Mutations at the modelled interface of an antibody Fv with a GATA-type domain

A surface that sets lysine and arginine beside leucine and tyrosine asks a binder to accommodate positive charge and nonpolar side chains within one footprint. This was the problem posed by the target, a GATA-type domain-containing protein from Pleosporales. Nothing here was measured; every structure and outcome was computed.

Target sequence: MASESHQHSKEPSNPNASESPFKVTMQYDPQGEWTLHRLESATSFGCGQCNKQKKAKLVATRHGQWDDLCCNGCYGLLLSKGK

Starting Fv: VH: QVQLQQSGADLVRPGASVKLSCTASGFTVSDFDMHWVKQRPEQGLEWIGRIDPKDGDTKYAPKFQDKATLTADTSSNTAYLQLSSLTSEDTAVYYCGRDDELESWGQGTTLTVSS VL: DIVMTQSQKLMSTSVGDRVSITCKASQIVALFVAWYQQKPGQSPKPLIYLASERDTGVPDRFTGSGSGTDFTLTINNVQSDDLADYFCLQFLLLPFTFGAGTKLELK

This is the structural model for those sequences.
Amino acid sequence: MASESHQHSKEPSNPNASESPFKVTMQYDPQGEWTLHRLESATSFGCGQCNKQKKAKLVATRHGQWDDLCCNGCYGLLLSKGK
Amino acid sequence: QVQLQQSGADLVRPGASVKLSCTASGFTVSDFDMHWVKQRPEQGLEWIGRIDPKDGDTKYAPKFQDKATLTADTSSNTAYLQLSSLTSEDTAVYYCGRDDELESWGQGTTLTVSS
Amino acid sequence: DIVMTQSQKLMSTSVGDRVSITCKASQIVALFVAWYQQKPGQSPKPLIYLASERDTGVPDRFTGSGSGTDFTLTINNVQSDDLADYFCLQFLLLPFTFGAGTKLELK
């Protein structure tokens, strides 16, 4: 049996993504329309899903846009529902 | 320096209520969700619930829905856990923690419920 | 509720060994797993955040791995100071749930 090993780059980031207004230290693989990011420090932002002001290191963008943000709690709920 | 200072050990009788405190220093408590965790040797670590001190919004694990009440006082930078109708099953160490990551823990409060 | 299963309750090891402690979620939790170390009389100490990221001051001989449902905390070159209980936590969905713990002891 012949074995073949392929190394592939991760899928390209969303080409329409806006620039982050925060310093991002990690970007995780997209899950549906959402991309989770880890920030250098806990940062204040408004969550568009629960409409609460959050201060956290975790934030998700929708379709690569930094004007529609999601806190980690809402991100978890969205993942559990197949979004 | 982020610190969570919890109230001291307490010995209470069955049927009573108790209110445990968790005072934050090095950060403003209203900026973060505050969590509470129960620990018993046989049952391990159990998440009780969390509060958003900014608006008082709470979520509880189902088994603690009728046992625990979470409150916060932003003027004193303190979160509270009230336990009602105490039984021997409430004998445990109780921890507070900051944020969903539980990145900072208080030192724990030992509660003993003795008949 | 998401059940976090640590199948090994007790592990015996020797100084210098490599130990792997596992945690399995009853459903997908993506990367939302943390690991804690606890010694008698102390509160849990954060070790690993988001499955693989070490907390500040944690030696690099502690590594976390896994995604989805299967997670592993690996301790390379075990030291006597590493003898403790180790717990996993899922923090994707409420209620947050902990594994029952794995006690690491020297042989």
């Amino acid at each position: 049996m012949a074995s073949e090993s392929h190394q592939h780059s991760k899928e390209p980031s969303n080409p329409n993504a806006s620039e982050s207004p925060f310093k991002v230290t990690m970007q995780y693989d997209p899950q549906g329309e959402w991309t989770l990011h880890r920030l250098e420090s806990a940062t204040s932002f408004g969550c568009g899903q629960c409409n609460k002001q959050k201060k956290a290191k975790l934030v998700a963008t929708r379709h690569g846009q930094w004007d529609d943000l999601c806190c980690n709690g809402c991100y978890g709920l969205l993942l559990s529902k197949g979004k | 320096q982020v610190q969570l200072q919890q109230s001291g050990a307490d010995l209470v009788r069955p049927g009573a209520s108790v209110k445990l405190s968790c005072t934050a220093s090095g950060f403003t408590v209203s900026d973060f969700d505050m969590h509470w965790v129960k620990q018993r040797p046989e049952q391990g670590l159990e998440w009780i619930g969390r509060i958003d001190p900014k608006d008082g919004d709470t979520k509880y694990a189902p088994k603690f829905q009728d046992k625990a009440t979470l409150t916060a006082d932003t003027s004193s930078n303190t979160a509270y856990l009230q336990l009602s109708s105490l039984t021997s099953e409430d004998t445990a160490v109780y921890y507070c923690g900051r944020d969903d990551e539980l990145e900072s823990w208080g030192q724990g409060t030992t509660l003993t419920v003795s008949s | 509720d998401i059940v976090m299963t640590q199948s090994q309750k007790l592990m015996s090891t020797s100084v210098g060994d490599r130990v792997s402690i596992t945690c399995k979620a009853s459903q997908i939790v993506a990367l939302f797993v943390a690991w804690y170390q606890q010694k008698p009389g102390q509160s849990p100490k954060p070790l690993i955040y988001l499955a693989s990221e070490r907390d500040t001051g944690v030696p690099d001989r502690f590594t976390g791995s896994g995604s989805g449902t299967d997670f592993t905390l690996t301790i390379n070159n075990v030291q006597s100071d590493d003898l403790a209980d180790y717990f996993c936590l899922q923090f994707l969905l409420l209620p947050f749930t902990f594994g029952a713990g794995t006690k690491l002891e020297l042989k």

The prefixes H: and L: mark the binder's heavy and light chains, and unprefixed residues belong to the target. Numbering is sequential along each chain.

At the outset, H:Asp31 and H:Asp33 in CDR-H1 formed salt bridges with Lys55 and Lys54, respectively, while H:Asp52, H:Asp55 and H:Asp57 in CDR-H2 paired with Lys52. The light chain covered strand residues, including Tyr28 and Arg38, and the helical surface from Asn72 to Ser80. Each trial was compared with the parent sequence, meaning the best design up to that point.

Trial 1 combined H:D52I, L:L92Y and L:L93G and ranked far worse. The mutations removed a charge partner of Lys52 and the CDR-L3 leucines that had covered Gly76, Leu77 and Ser80. No reliable binding geometry emerged, so the cause remained unresolved.

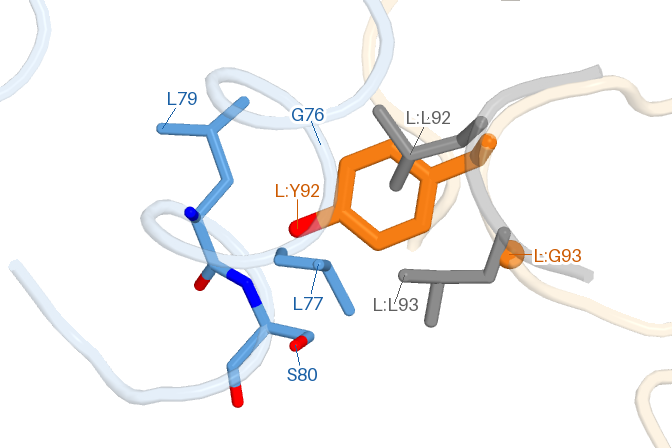
L:L93G and L:L92Y are laid onto the parent pose near Gly76, Leu77 and Ser80, with old side chains gray, new ones orange and target residues blue. The close-ups each come from a single predicted structure, whose polar contacts are dashed; the text goes by what most predictions agree on, which may be fewer bonds.

In trial 2, H:D33W, H:D57I and L:Y49I were predicted to be severely damaging. Nonpolar groups replaced acids facing Lys54 and Lys52, and the framework tyrosine against Arg38 and Leu58 was lost. Poorer charge pairing was a plausible cause, although the complex could not be modelled with confidence.

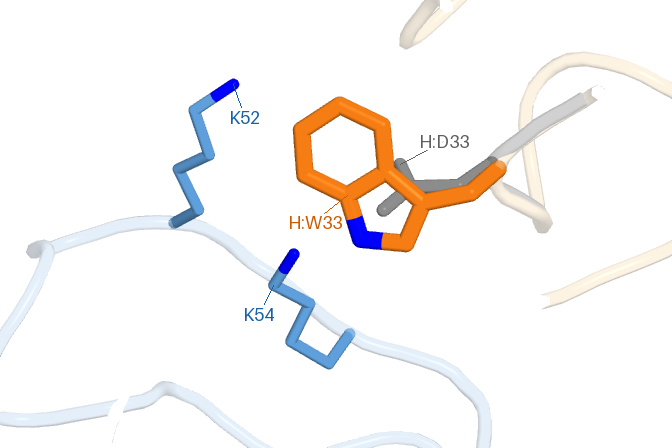
H:D33W is overlaid on the parent pose beside Lys52 and Lys54.

With H:D31K, H:D33Q and H:D57E, trial 3 ranked much worse. Its placement on the target was also uncertain, but reversing the charge opposite Lys55 and neutralizing that opposite Lys54 probably reduced attraction to this basic strand.

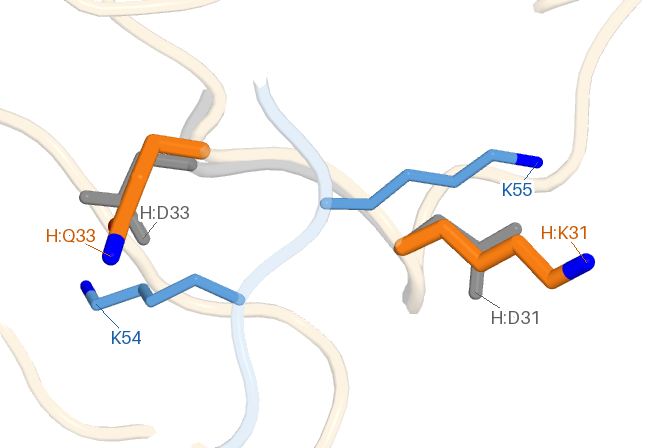
H:D31K and H:D33Q are superimposed on the parent pose near Lys54 and Lys55.

Trial 4 made L:F32L in CDR-L1, and the modelled interface improved. Phenylalanine had contacted Leu36, Asn72 and Tyr75, whereas leucine kept only Tyr75. In CDR-H3, however, H:Asp100 settled against Asn72, and H:Glu101 gained a salt bridge with Arg38 and contact with Leu58. The smaller side chain may have let that loop seat more closely. The mutation was carried forward.

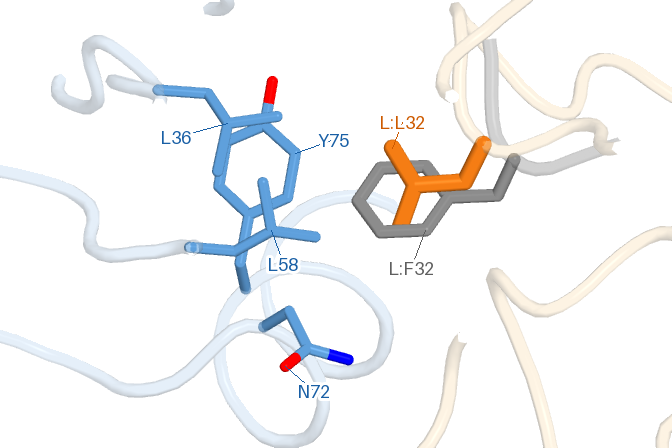
L:F32L is shown with Leu36, Leu58, Asn72 and Tyr75.

Trial 5, comprising H:D31N, L:L50R and L:F91W, was predicted to weaken binding greatly and gave no dependable pose. It removed the acid facing Lys55 and enlarged a CDR-L3 ring beside Leu58. It also put arginine where a CDR-L2 leucine had lain against Tyr28, Arg38 and Leu58, possibly inviting repulsion from Arg38.

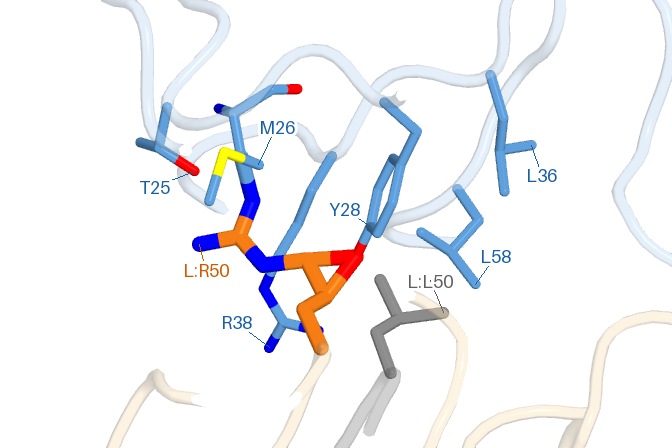
L:L50R is shown near Tyr28, Leu36, Arg38 and Leu58.

H:D31E, H:D52E and L:E53T, in trial 6, were together predicted to be beneficial. H:Glu31 preserved the pairing with Lys55, while H:Glu52 bridged to Lys54 as well as Lys52, presumably through its longer reach. In CDR-L2, the threonine exchanged contact with Met26 for a hydrogen bond to Tyr28. The like-charge approach of H:Arg50 to Lys52 also disappeared. All three mutations entered the parent sequence.

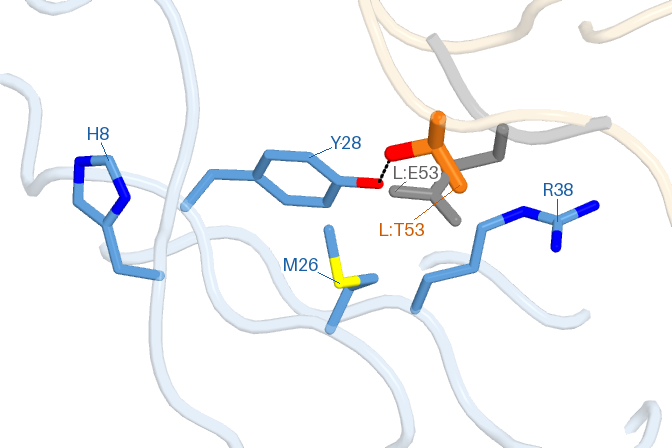
L:E53T appears with Met26, Tyr28 and Arg38.

In trial 7, H:K54R in CDR-H2 was predicted to be neutral. Arginine rested against Gln53, which lysine had only grazed, but the charge was unchanged and the added contact brought no evident advantage. Lysine was retained.

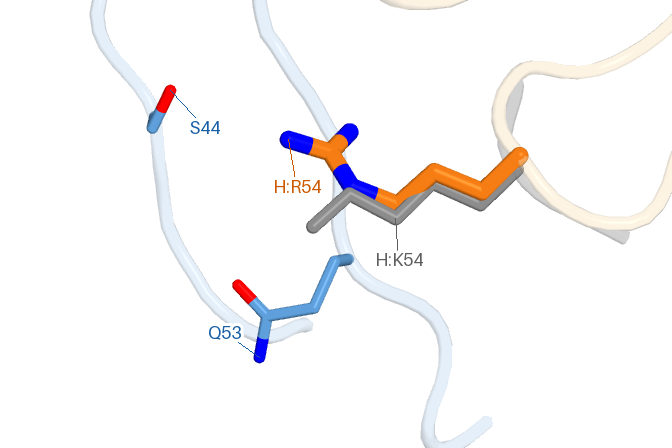
H:K54R is drawn beside Ser44 and Gln53.

When trial 8 introduced H:E52W, the modelled interface deteriorated sharply. The indole lay across Lys52, Gln53 and Lys54, but the glutamate's salt bridges vanished and H:Arg50 came near the like-charged Lys54. A bulky ring apparently made a poor substitute for those ion pairs.

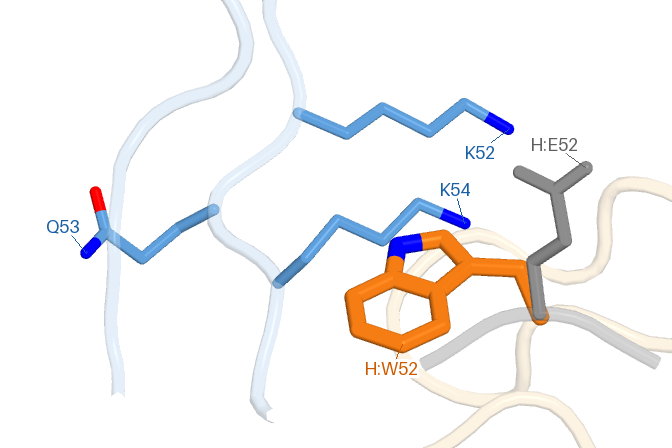
H:E52W is shown with Lys52, Gln53 and Lys54.

Trial 9 joined L:A30S, L:T53I and L:L92G and ranked far worse. Serine in CDR-L1, like alanine, scarcely reached Leu79. Isoleucine gave up the hydrogen bond to Tyr28 for contact with Met26, and glycine lost the leucine's packing against Gly76 and Leu79. Either loss could have contributed.

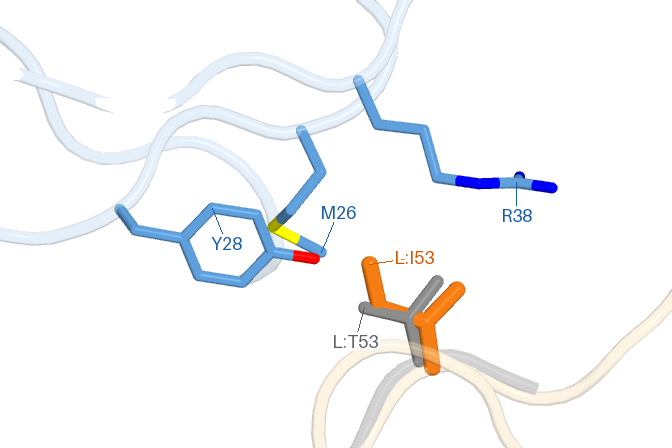
L:T53I is drawn near Met26, Tyr28 and Arg38.

The CDR-H3 mutation H:E103R, in trial 10, was predicted to be strongly deleterious. Glutamate had formed salt bridges with Arg38 and Lys57, and arginine set a positive charge beside the same residues. As the only mutation, it pointed fairly directly to attraction being replaced by repulsion.

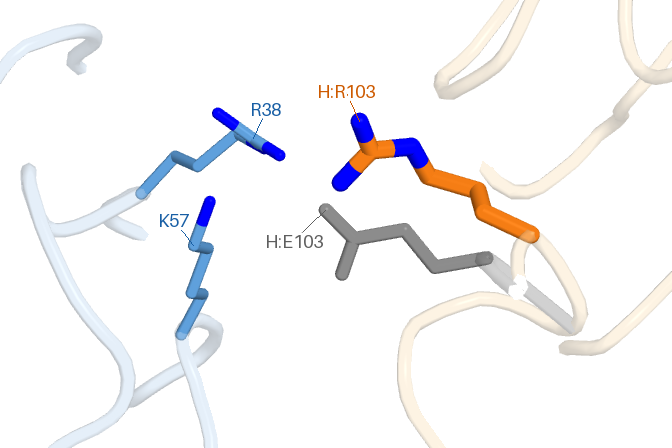
H:E103R appears with Arg38 and Lys57.

Trial 11 combined H:E52L, L:A30Y and L:Y49D and was predicted to strengthen binding. L:Tyr30 reached much farther than alanine, contacting Gln31 and Leu79 and hydrogen-bonding to the latter's backbone. L:Asp49 turned a packing contact with Arg38 into a salt bridge, while H:Glu101 and H:Glu103 lost theirs to that arginine. H:Leu52 surrendered the glutamate's ion pairs but lay against Lys54, whose side chain is largely hydrocarbon. The light-chain gains may have offset a cost there, but the effects were not separated. The whole set was carried forward.

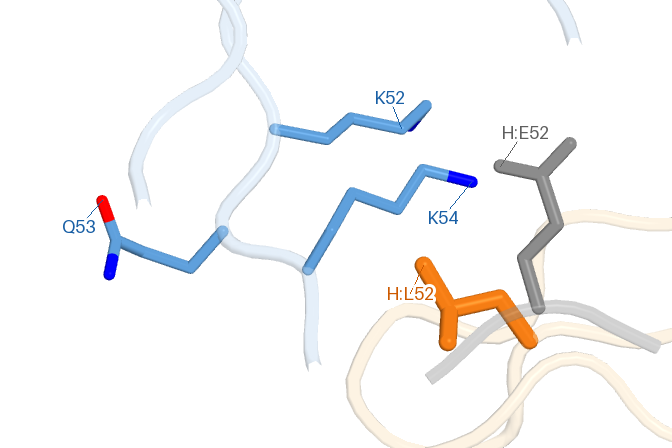
H:E52L is shown with Lys52, Gln53 and Lys54.

With L:Y30S, L:L32N and L:L92G in trial 12, the modelled interface deteriorated greatly. Serine only brushed Gln31 and Leu79, and glycine made little contact with Gly76. Asparagine hydrogen-bonded to Asn72 but left Tyr75. Together, these small or polar residues appeared to cover the helix poorly.

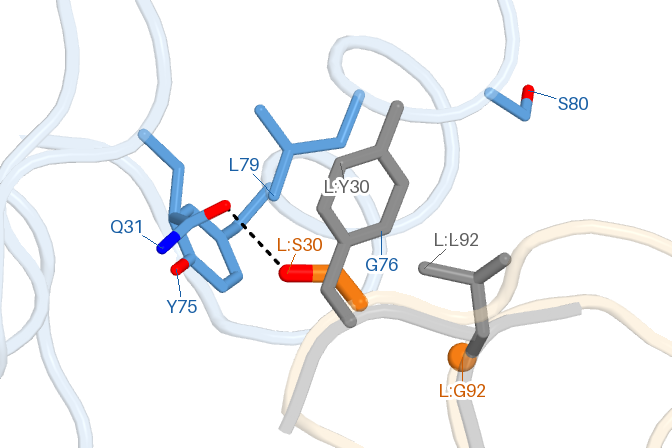
L:Y30S and L:L92G are drawn near Gln31, Tyr75, Gly76 and Leu79.

In trial 13, H:L52I, L:L31Y and L:D49F ranked about level with the parent sequence. Isoleucine shifted contact from Lys54 to Lys52. In CDR-L1, L:Tyr31 kept Tyr28, added Gln31 and Leu36, and hydrogen-bonded to Tyr75. Phenylalanine lay against Arg38, which paired again with H:Glu101 and H:Glu103 instead of the lost aspartate. Gains and losses may have cancelled, and the set was not adopted.

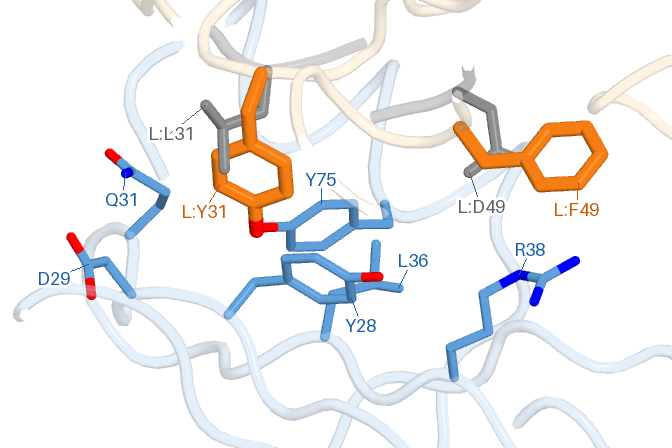
L:L31Y and L:D49F appear with Tyr28, Gln31, Leu36, Arg38 and Tyr75.

L:L92Y alone, in trial 14, was predicted to be tolerated, without clear gain. Tyrosine still covered Gly76 and hydrogen-bonded to the Ser80 backbone, but L:Tyr30 lost its bond to Leu79, suggesting an even trade. The parent sequence kept leucine.

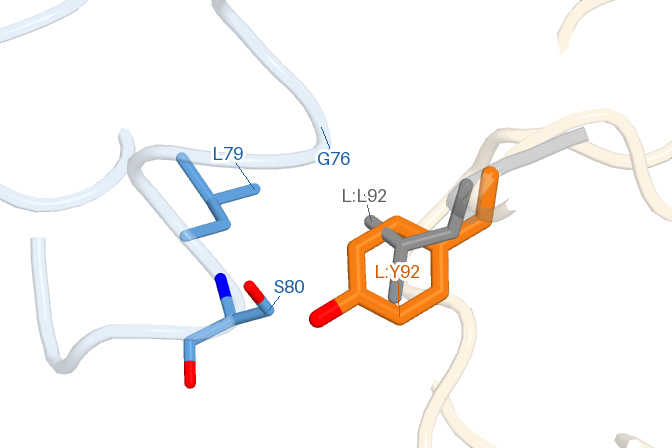
L:L92Y is shown beside Gly76, Leu79 and Ser80.

Trial 15 introduced H:D33R, L:L32M and L:F91E, which were predicted to be highly damaging. Arginine hydrogen-bonded to Asn72 but replaced the salt bridge to Lys54 with a like-charge encounter. Glutamate lost the phenylalanine's contact with Asn72 and found no stable partner. Methionine still met Tyr75, making the other mutations the likelier causes.

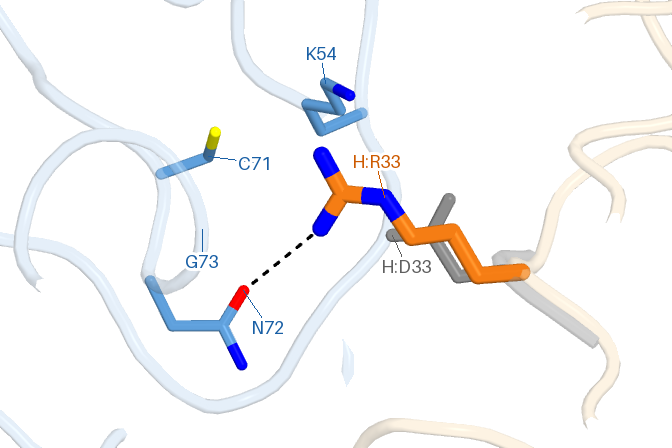
H:D33R is drawn with Lys54, Cys71, Asn72 and Gly73.

In trial 16, H:D99R, L:L31F and L:L32I ranked much worse. The CDR-H3 aspartate had skimmed Lys55 and Ala56, whereas arginine held no lasting contact. Phenylalanine extended beyond Tyr28 to Gln31, Leu36 and Tyr75, and isoleucine moved from Tyr75 to Leu79. Meanwhile, H:Asp100 lost its hydrogen bond to Asn72 and H:Glu101 left Leu58, suggesting that disturbance of CDR-H3 outweighed the wider aromatic contact.

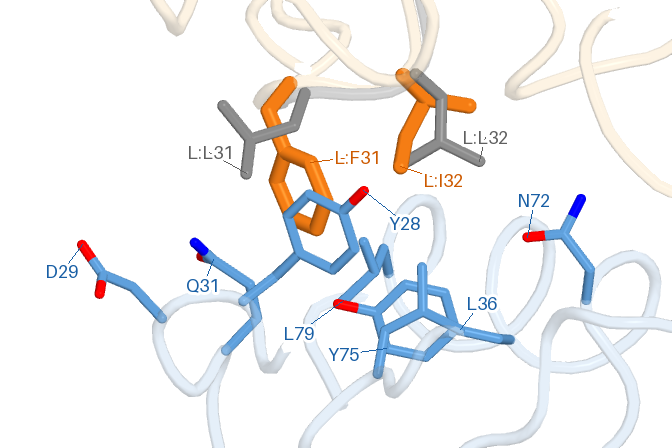
L:L31F and L:L32I are shown near Tyr28, Gln31, Leu36, Tyr75 and Leu79.

The best design was that of trial 11, which carried H:D31E, H:D52L, L:A30Y, L:F32L, L:Y49D and L:E53T relative to the start. It ranked far better than the starting Fv, and its interface was predicted with confidence.

Final Fv: VH: QVQLQQSGADLVRPGASVKLSCTASGFTVSEFDMHWVKQRPEQGLEWIGRILPKDGDTKYAPKFQDKATLTADTSSNTAYLQLSSLTSEDTAVYYCGRDDELESWGQGTTLTVSS VL: DIVMTQSQKLMSTSVGDRVSITCKASQIVYLLVAWYQQKPGQSPKPLIDLASTRDTGVPDRFTGSGSGTDFTLTINNVQSDDLADYFCLQFLLLPFTFGAGTKLELK

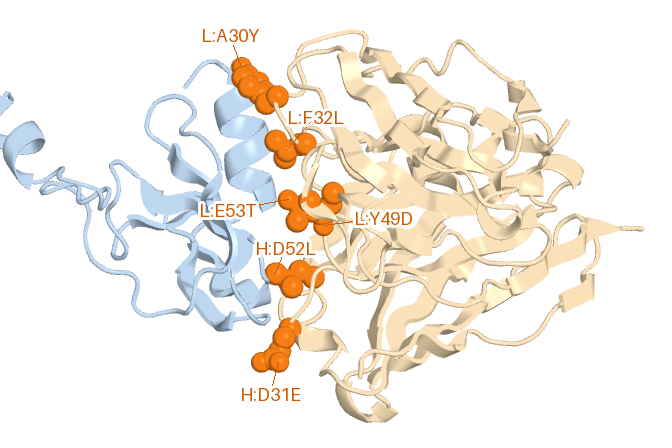
The final complex is shown with the target pale blue, the binder pale orange and side chains that differ from the start as orange spheres.

Overall, the predictions favored acids opposite the target's basic residues: H:Glu31 at Lys55, H:Asp33 at Lys54, H:Asp55 and H:Asp57 at Lys52, H:Glu103 at Lys57, and L:Asp49 at Arg38. They favored nonpolar or aromatic cover of the helix by L:Tyr30, L:Leu32, L:Phe91, L:Leu92 and L:Leu93, and of the strands by L:Leu31 and L:Leu50, alongside hydrogen bonds from H:Asp100 to Asn72 and L:Thr53 to Tyr28. Leucine was preferred to phenylalanine at L:32, and tyrosine matched leucine at L:92. H:52 accommodated an acid or, with accompanying mutations, a medium-sized aliphatic residue.

The predictions disfavored tryptophan at H:52, new positive charge facing the basic residues, and glycine in place of the CDR-L3 leucines. Many of these preferences rested on combined mutations and were correspondingly tentative, and added contacts alone did not ensure a better design.